Editing a minibinder against a Streptomyces UTRA domain

The target is a UTRA domain-containing protein from Streptomyces.

Target sequence: AGRVPHQEIRVQMVRLAAEEAEHLGVPANDPATQRHCLRSVDGTPLSTQSTLYPEWLVDAHPRLRDPDDIPEGTTRYLADRGVHQIGTRDRLRARMPTPEETQLLQLGAGGVAVLHWVRIGYSDTRPVRCTDTVLRGDLNELNFDLGDLSALGDKEHLS

Starting binder: MSVEVVVELKDGELRVFYLDPDGKEKEIDSENAKKIYKMMSDQLDSAEEIIARSGEDARISLKIL

Computed backbone of the complex, before any changes:
């Protein structure tokens, strides 16, 4: 109530750097489609999220080139069309922001760390996307409960 | 104040839901709430599909402070 969300989506073709190409299982310098999103609430930036899709996937699913938001999300969109992600590999690391991140996320003179989250999504045969998320460390909290905790009684959550 | 989106598989049931600052499950009853829910769900990036396929109880959430 009273919190106003906004997102800004940009889509562009890029040439993959060596590490990006390795994540996607394609040759270095291959083309890919980048969907970049800057998310904010009440005019305050919270995060950026940039997903790279290899050209073979985007050629088959050209909607990924369209900067309009995909209401069901890209993962569901692709699953409905036979591209099912069976798992991910994730790296989450705290670090100080780059100059570009400082500007995009309005972090000012510094002192605010970011959470840098890289996720590679896999179909049953190959990687299908690599998502690079940068979260303002002072405004975002991730929580994980893993396994069957029901024996501990009523729900107890960190939040 | 804070807002939280949760992806939870519990007892075979997959749920994606929104929590208000008191930690209570919130009806998505305004356009603004729908947009916040969608934005935060997208930020979790595939969690619901991945968790659903695992079949194991799990919960992942993102909270905006």
């Amino acid at each position: 109530a009273g919190r106003v969300p906004h997102q800004e989506i940009r889509v562009q073709m890029v040439r993959l750097a060596a590490e990006e190409a390795e994540h996607l299982g394609v040759p270095a310098n291959d083309p890919a489609t980048q969907r970049h999103c800057l998310r904010s609430v009440d005019g305050t930036p919270l995060s950026t999220q940039s997903t790279l899709y290899p050209e073979w996937l985007v050629d088959a699913h050209p909607r990924l080139r369209d900067p309009d938001d995909i209401p069901e999300g890209t993962t569901r969109y692709l699953a409905d069309r036979g591209v099912h992600q069976i798992g991910t590999r994730d790296r989450l690391r705290a670090r100080m922001p780059t100059p570009e991140e400082t500007q995009l996320l309005q972090l000012g003179a510094g002192g605010v760390a970011v959470l840098h989250w890289v996720r590679i999504g896999y179909s049953d045969t190959r990687p299908v996307r690599c998502t690079d998320t940068v979260l303002r460390g002072d405004l975002n909290e991730l929580n994980f409960d893993l396994g069957d905790l029901s024996a501990l009684g009523d729900k107890e959550h960190l939040s | 104040m804070s807002v939280e989106v949760v992806v939870e598989l519990k007892d075979g049931e997959l749920r994606v839901f929104y929590l208000d600052p008191d930690g209570k499950e919130k009806e998505i009853d305004s356009e603004n709430a729908k947009k916040i829910y969608k934005m935060m769900s997208d930020q979790l990036d595939s969690a619901e599909e991945i968790i659903a396929r695992s079949g194991e109880d799990a919960r992942i959430s993102l909270k905006i402070l």

All structures and binding outcomes here are computed predictions, with no affinity measurements behind them.

The first mutant carried I36L. In comparison to the starting design, it showed a predicted gain in affinity. In the binder's first helix, Ile36 had rested against the target's Arg3 and Pro5, whereas leucine kept only Pro5. Further along, the backbone of binder Asp42 gained a hydrogen bond to target Gln49, so the benefit may have come from how the helix settled. This mutant became the parent, the best design so far and the basis for further edits.

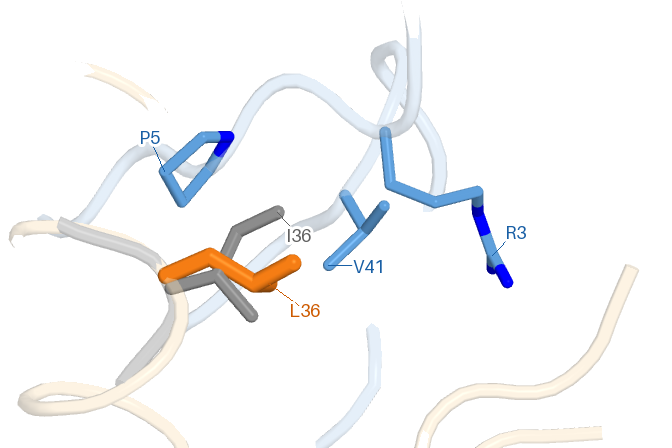
I36L beside target Arg3, Pro5 and Val41, with the old side chain gray, the new one orange and target residues blue. These views use one predicted model apiece and draw its polar contacts as dashes; a bond that most other predictions lack is treated as absent in the text.

With K63W installed, the binder was predicted to be far inferior to the parent. Position 63 lies in the binder's third strand, which pairs with a target strand. Tryptophan kept lysine's backbone hydrogen bonding and packing with target Glu141, although the new Asp42 bond disappeared. A bulky, neutral ring may suit this acidic neighbor less than a flexible cation does.

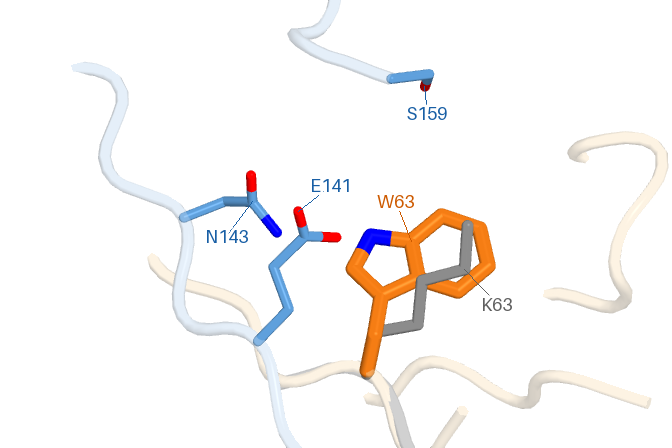
K63W with target Glu141, Asn143 and Ser159.

What S61D did to predicted binding was reduce it. Like serine, aspartate at this third-strand position made both backbone and side-chain hydrogen bonds to target Asn143, and it added some packing. The contacts did not explain the loss, though a negative charge may be unwelcome on a target strand bearing Glu141 and Asp145.

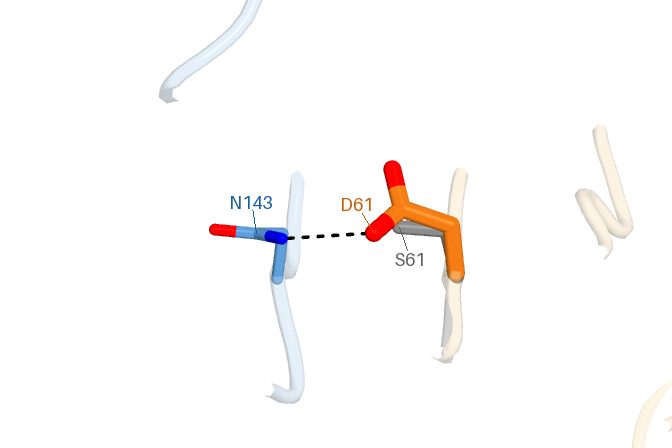
S61D with target Asn143.

The modelled interface after Q43T was plausibly more stable. Near the end of the first helix, Gln43 had lain against target Arg39 and hydrogen-bonded to Ser47. Threonine instead hydrogen-bonded to Arg39 and, through its backbone, to Gln49, while binder Leu62 gained contact with target Asn140. A short hydroxyl-bearing side chain apparently fitted better, and the edit was carried forward.

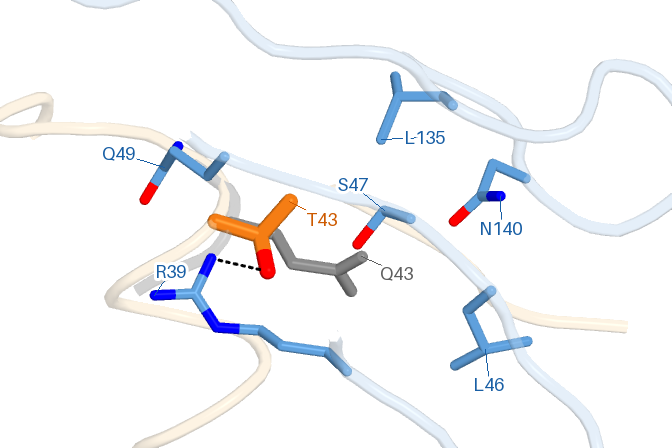
Q43T among target Arg39, Leu46, Ser47, Gln49, Leu135 and Asn140.

In comparison to the parent, the mutant carrying D42N showed essentially no change in predicted affinity. Both aspartate and asparagine only grazed the target's Arg39 and Gln49, so the charge on this helix position seemed to matter little. Asp42 stayed.

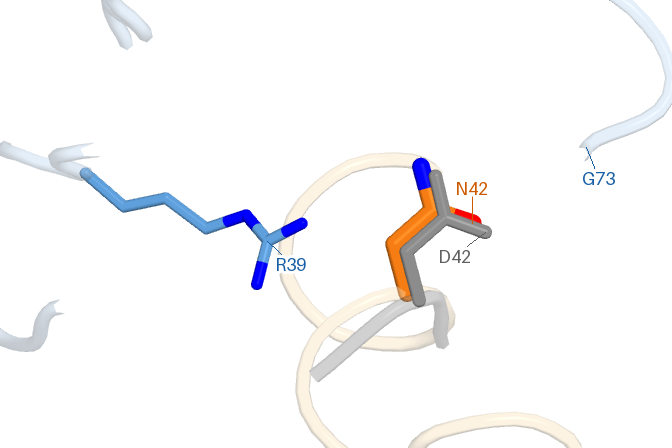
D42N with target Arg39 and Gly73.

With L44A installed, the binder was predicted to be about equivalent, and the edit was not kept. Leu44, at the end of the first helix, had packed against target Trp117 and made a backbone hydrogen bond to Arg119. Alanine scarcely reached Trp117. The binder's Asp45 lost its contacts with target Thr131 but gained a salt bridge to Arg119, which may have compensated.

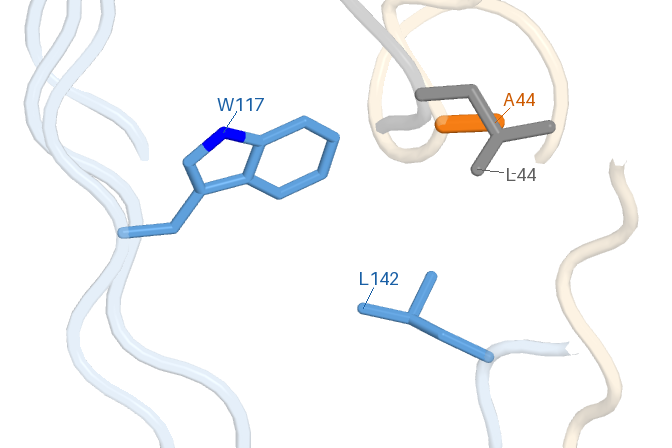
L44A with target Trp117 and Leu142.

What L44V+A58V+L65H did to predicted binding was reduce it. Val44 kept the backbone bond to target Arg119 but lost the Trp117 packing. In the third strand, Val58 reached target Leu146, which alanine had only brushed. At the binder's tail, His65 kept the backbone pairing with target Leu139 but traded packing on it for a hydrogen bond to Glu141. Lost hydrophobic contact may have contributed, but no single edit could be blamed.

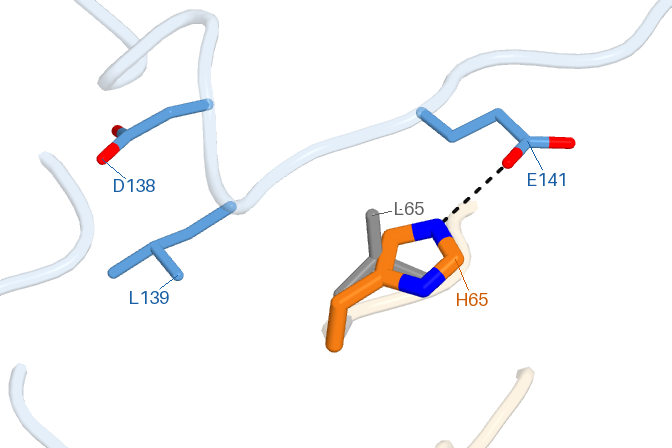
L65H with target Asp138, Leu139 and Glu141.

The modelled interface after L44D+R53Q+A58R was plausibly much less stable. Asp44 still touched target Trp117 and formed a salt bridge with Arg119, and Arg58 lay against target Leu146. In the second helix, Gln53 gave up the contact that arginine had made with target Ile86. Partly burying a charge beside Trp117 could have cost more than the salt bridge returned, though the three effects could not be separated.

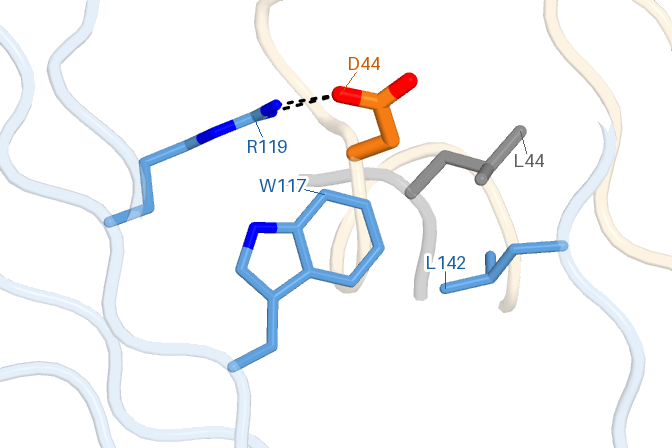
L44D with target Trp117, Arg119 and Leu142.

In comparison to the parent, the mutant carrying E4S showed about the same predicted affinity. In the binder's first strand, glutamate had barely reached target Asn143, and serine barely reached Glu156. A salt bridge appeared between binder Arg59 and target Asp145 without evident benefit, and the parent was retained.

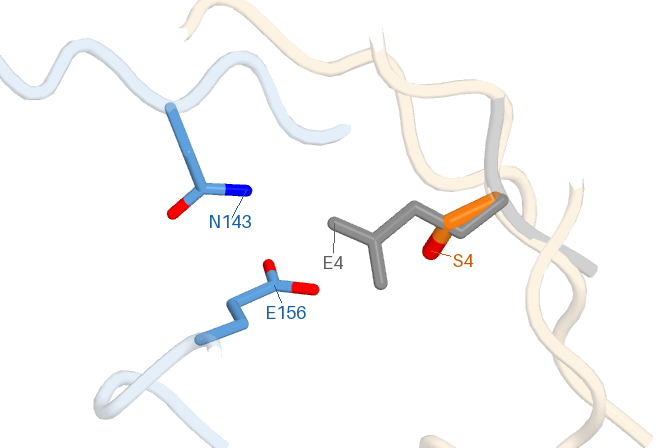
E4S with target Asn143 and Glu156.

With V3I installed, the binder was predicted to be roughly equivalent. Isoleucine's extra carbon turned a glancing contact between the first strand and target Arg3 into packing. Such a small addition near the target's N-terminus seemed to be worth little, and valine stayed.

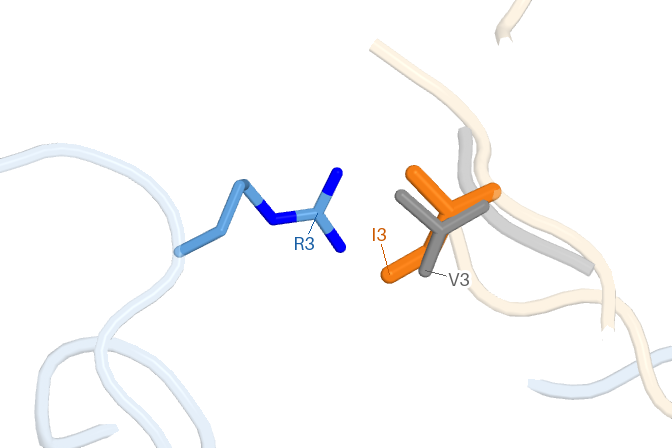
V3I with target Arg3.

What L44K did to predicted binding was reduce it sharply. Lysine made no lasting target contact, forfeiting both the Trp117 packing and the backbone bond to Arg119. The binder shifted, and its Thr43 lost the bonds to target Arg39 and Gln49. Since alanine had been tolerated, lost leucine packing alone was an unlikely cause. More probably, a long cation could not be accommodated beside Trp117 and the positive Arg119.

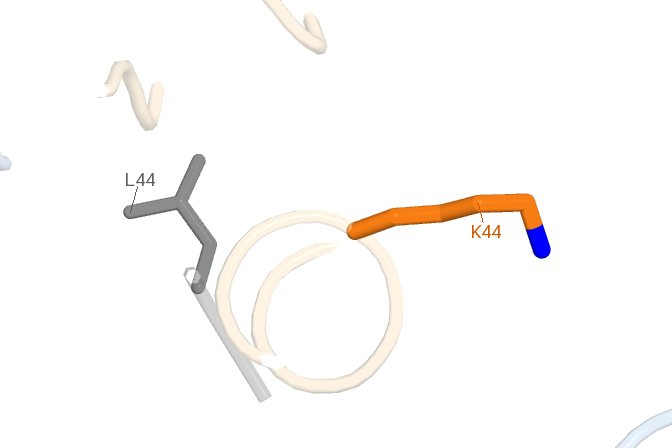
L44K, with the old binder laid onto the new pose and no target residue close enough to be drawn.

The modelled interface after A47T was plausibly more stable. In the second helix, Ala47 had hardly touched target Arg119, whereas threonine hydrogen-bonded to it. Binder Asp42 also regained its backbone bond to target Gln49. A hydroxyl can accept a hydrogen bond from arginine while adding little bulk, which may explain the gain. This mutant became the parent.

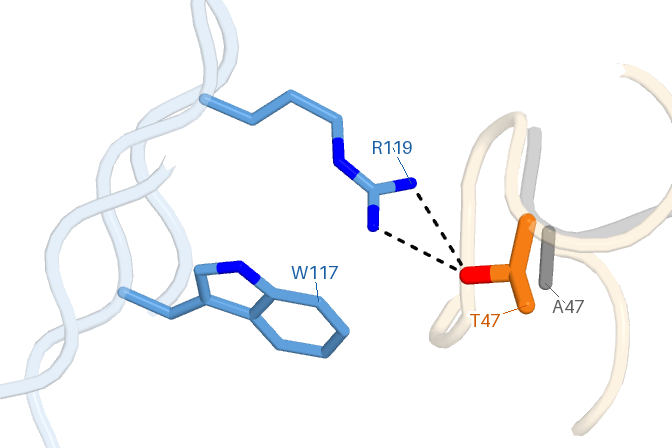
A47T with target Trp117 and Arg119.

In comparison to the parent, the mutant carrying L36M showed no appreciable change in predicted affinity. Methionine kept leucine's contact with target Pro5 and extended to Val41. Its greater flexibility may have offset the extra packing, and leucine was retained.

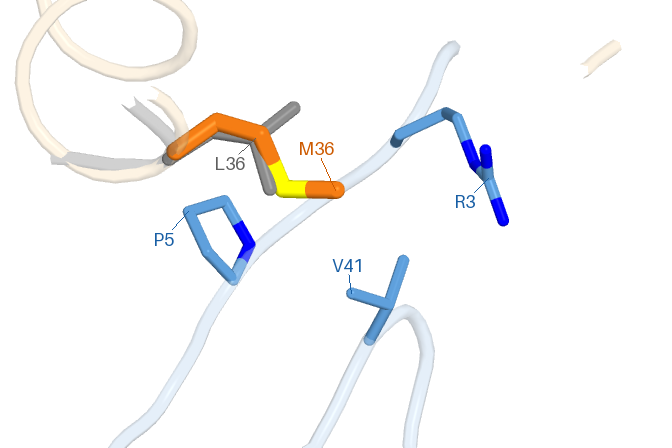
L36M with target Arg3, Pro5 and Val41.

With I50D+D57N+S61F installed, the binder was predicted to be far inferior. It could not be placed reliably on the target, so no new contacts could be read. In the parent, Ile50 of the second helix had covered target Gln85, Gly87 and Thr88, the loop residue Asp57 had paired its backbone with target Gly147 beside Asp148, and Ser61 had bonded to target Asn143. Charging a packed position or crowding the paired strand could each have been disruptive, but neither was tested alone.

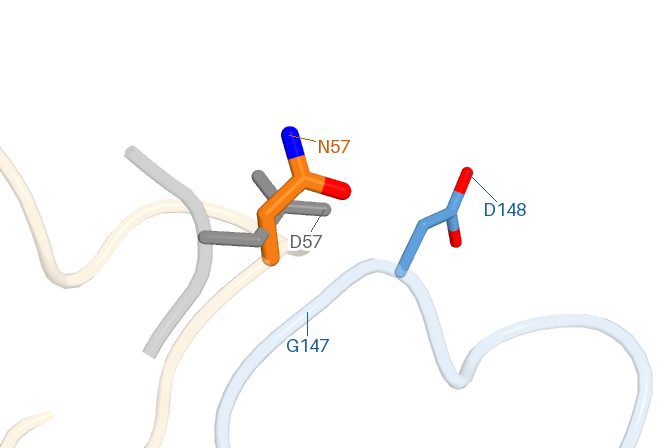
D57N with target Gly147 and Asp148.

What E27P+T47A+K63R did to predicted binding was reduce it. Loop position 27 made no steady contact with either side chain. Arg63 kept the strand pairing and added a salt bridge to target Glu141, while Ala47 gave up the hydrogen bond to target Arg119. That reversal of an earlier gain was the natural suspect, although the other edits may have contributed.

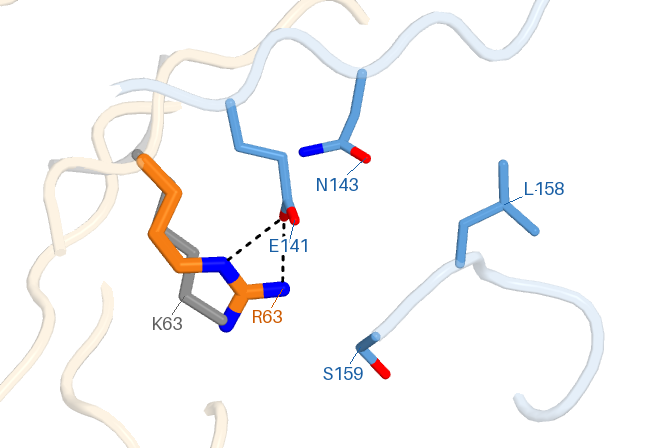
K63R with target Glu141, Asn143, Leu158 and Ser159.

The modelled interface after E49N was plausibly as stable as before. Asparagine in this second-helix position kept glutamate's packing on target Thr75 and added a hydrogen bond to the backbone of Gln85. The new bond may merely have replaced one to water, and the edit was dropped.

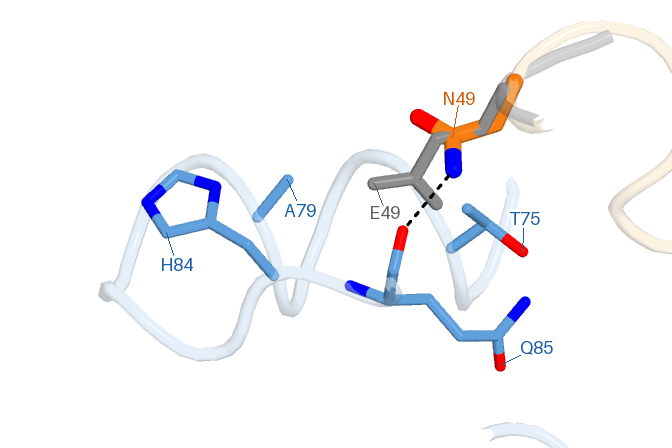
E49N with target Thr75, Ala79, His84 and Gln85.

In comparison to the parent, the mutant carrying T43Q showed a predicted loss of affinity. Glutamine kept the backbone bond to target Gln49 but again exchanged the hydrogen bond to Arg39 for one to Ser47, and binder Leu62 lost contact with target Asn140. Threonine had now been preferred in both directions and in different parents.

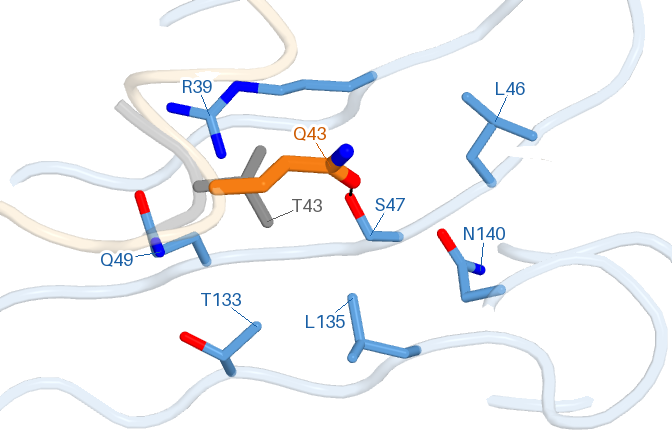
T43Q among target Arg39, Leu46, Ser47, Gln49, Thr133, Leu135 and Asn140.

With Y18L+S46G+L65Y installed, the binder was predicted to be superior, and all three edits were carried forward. Position 18, in the second strand, stayed out of steady contact. Between the helices, Gly46 shed serine's packing on target Thr75 and its bonds to Gln85 and Arg119. However, binder Asp45 gained a backbone bond to target Arg129, and binder Glu49 a salt bridge to target Arg76. Tyr65 kept both backbone pairing and packing with target Leu139, and added packing and a hydrogen bond with Glu141. A more accommodating turn or a fuller tail contact could have helped, but the credit could not be divided.

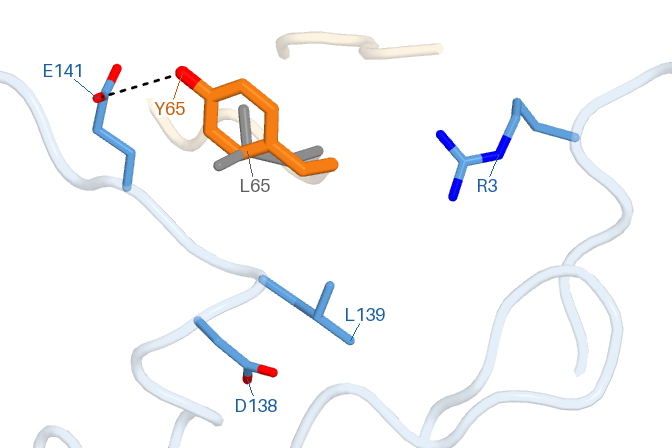
L65Y with target Arg3, Asp138, Leu139 and Glu141.

What L36M did to predicted binding in this new parent was essentially nothing. Methionine touched target Arg3 and Val41 as well as Pro5, leucine's only partner. Once again, wider contact brought no clear benefit, and leucine stayed.

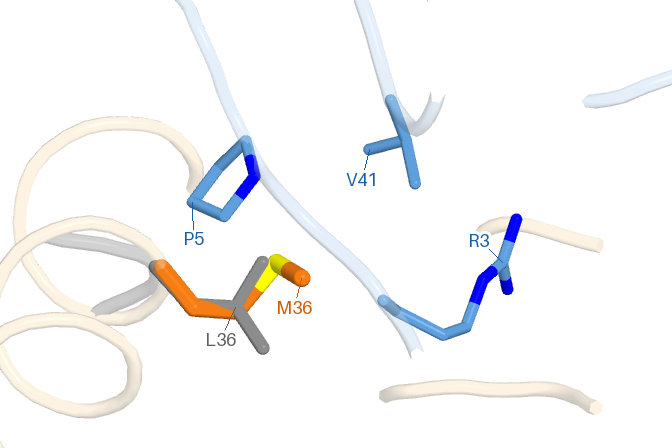
L36M with target Arg3, Pro5 and Val41.

The best design overall therefore carried Y18L+I36L+Q43T+S46G+A47T+L65Y. It had a confidently modelled interface and was predicted to bind far better than the starting design.

Final binder: MSVEVVVELKDGELRVFLLDPDGKEKEIDSENAKKLYKMMSDTLDGTEEIIARSGEDARISLKIY

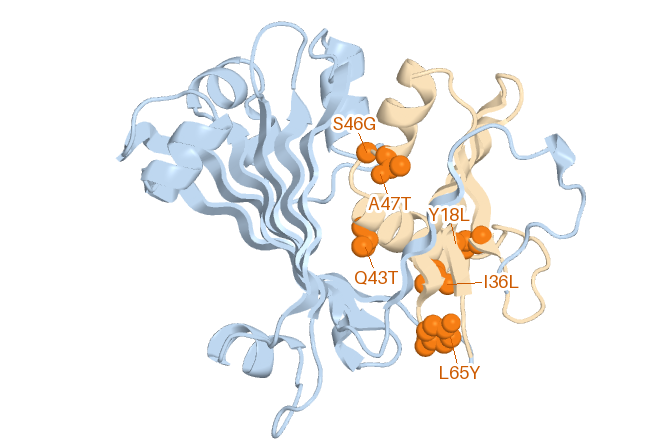
The final complex, with the target pale blue, the binder pale orange and side chains that differ from the start as orange spheres.

For this target, the predictions favored a binder whose residues 57 to 65 paired their backbone along target Leu139 to Gly147, with hydrophobic Ile60, Leu62 and Ile64 against target Phe144, Leu142 and Leu46. They favored serine over aspartate at binder position 61 and lysine over tryptophan at 63. Tyrosine at 65 belonged to the best combination but was never tested alone.

In the binder's helices, the clearest preferences were leucine at 36 against target Pro5, and small hydroxyl-bearing threonines at 43 and 47 for target Arg39 and Arg119. Position 44, beside target Trp117, suited leucine or alanine. The best model also placed binder Lys38, Asp45 and Glu49 in salt bridges with target Asp69, Arg129 and Arg76, and binder Ile50 over target Thr88.

The predictions argued against lysine at binder position 44 and, less certainly because other edits accompanied them, aspartate at 44 or 50 and phenylalanine at 61. Extra contacts at binder positions 3, 36 and 49 brought no clear predicted gain, so a new contact alone was not a reason to keep an edit.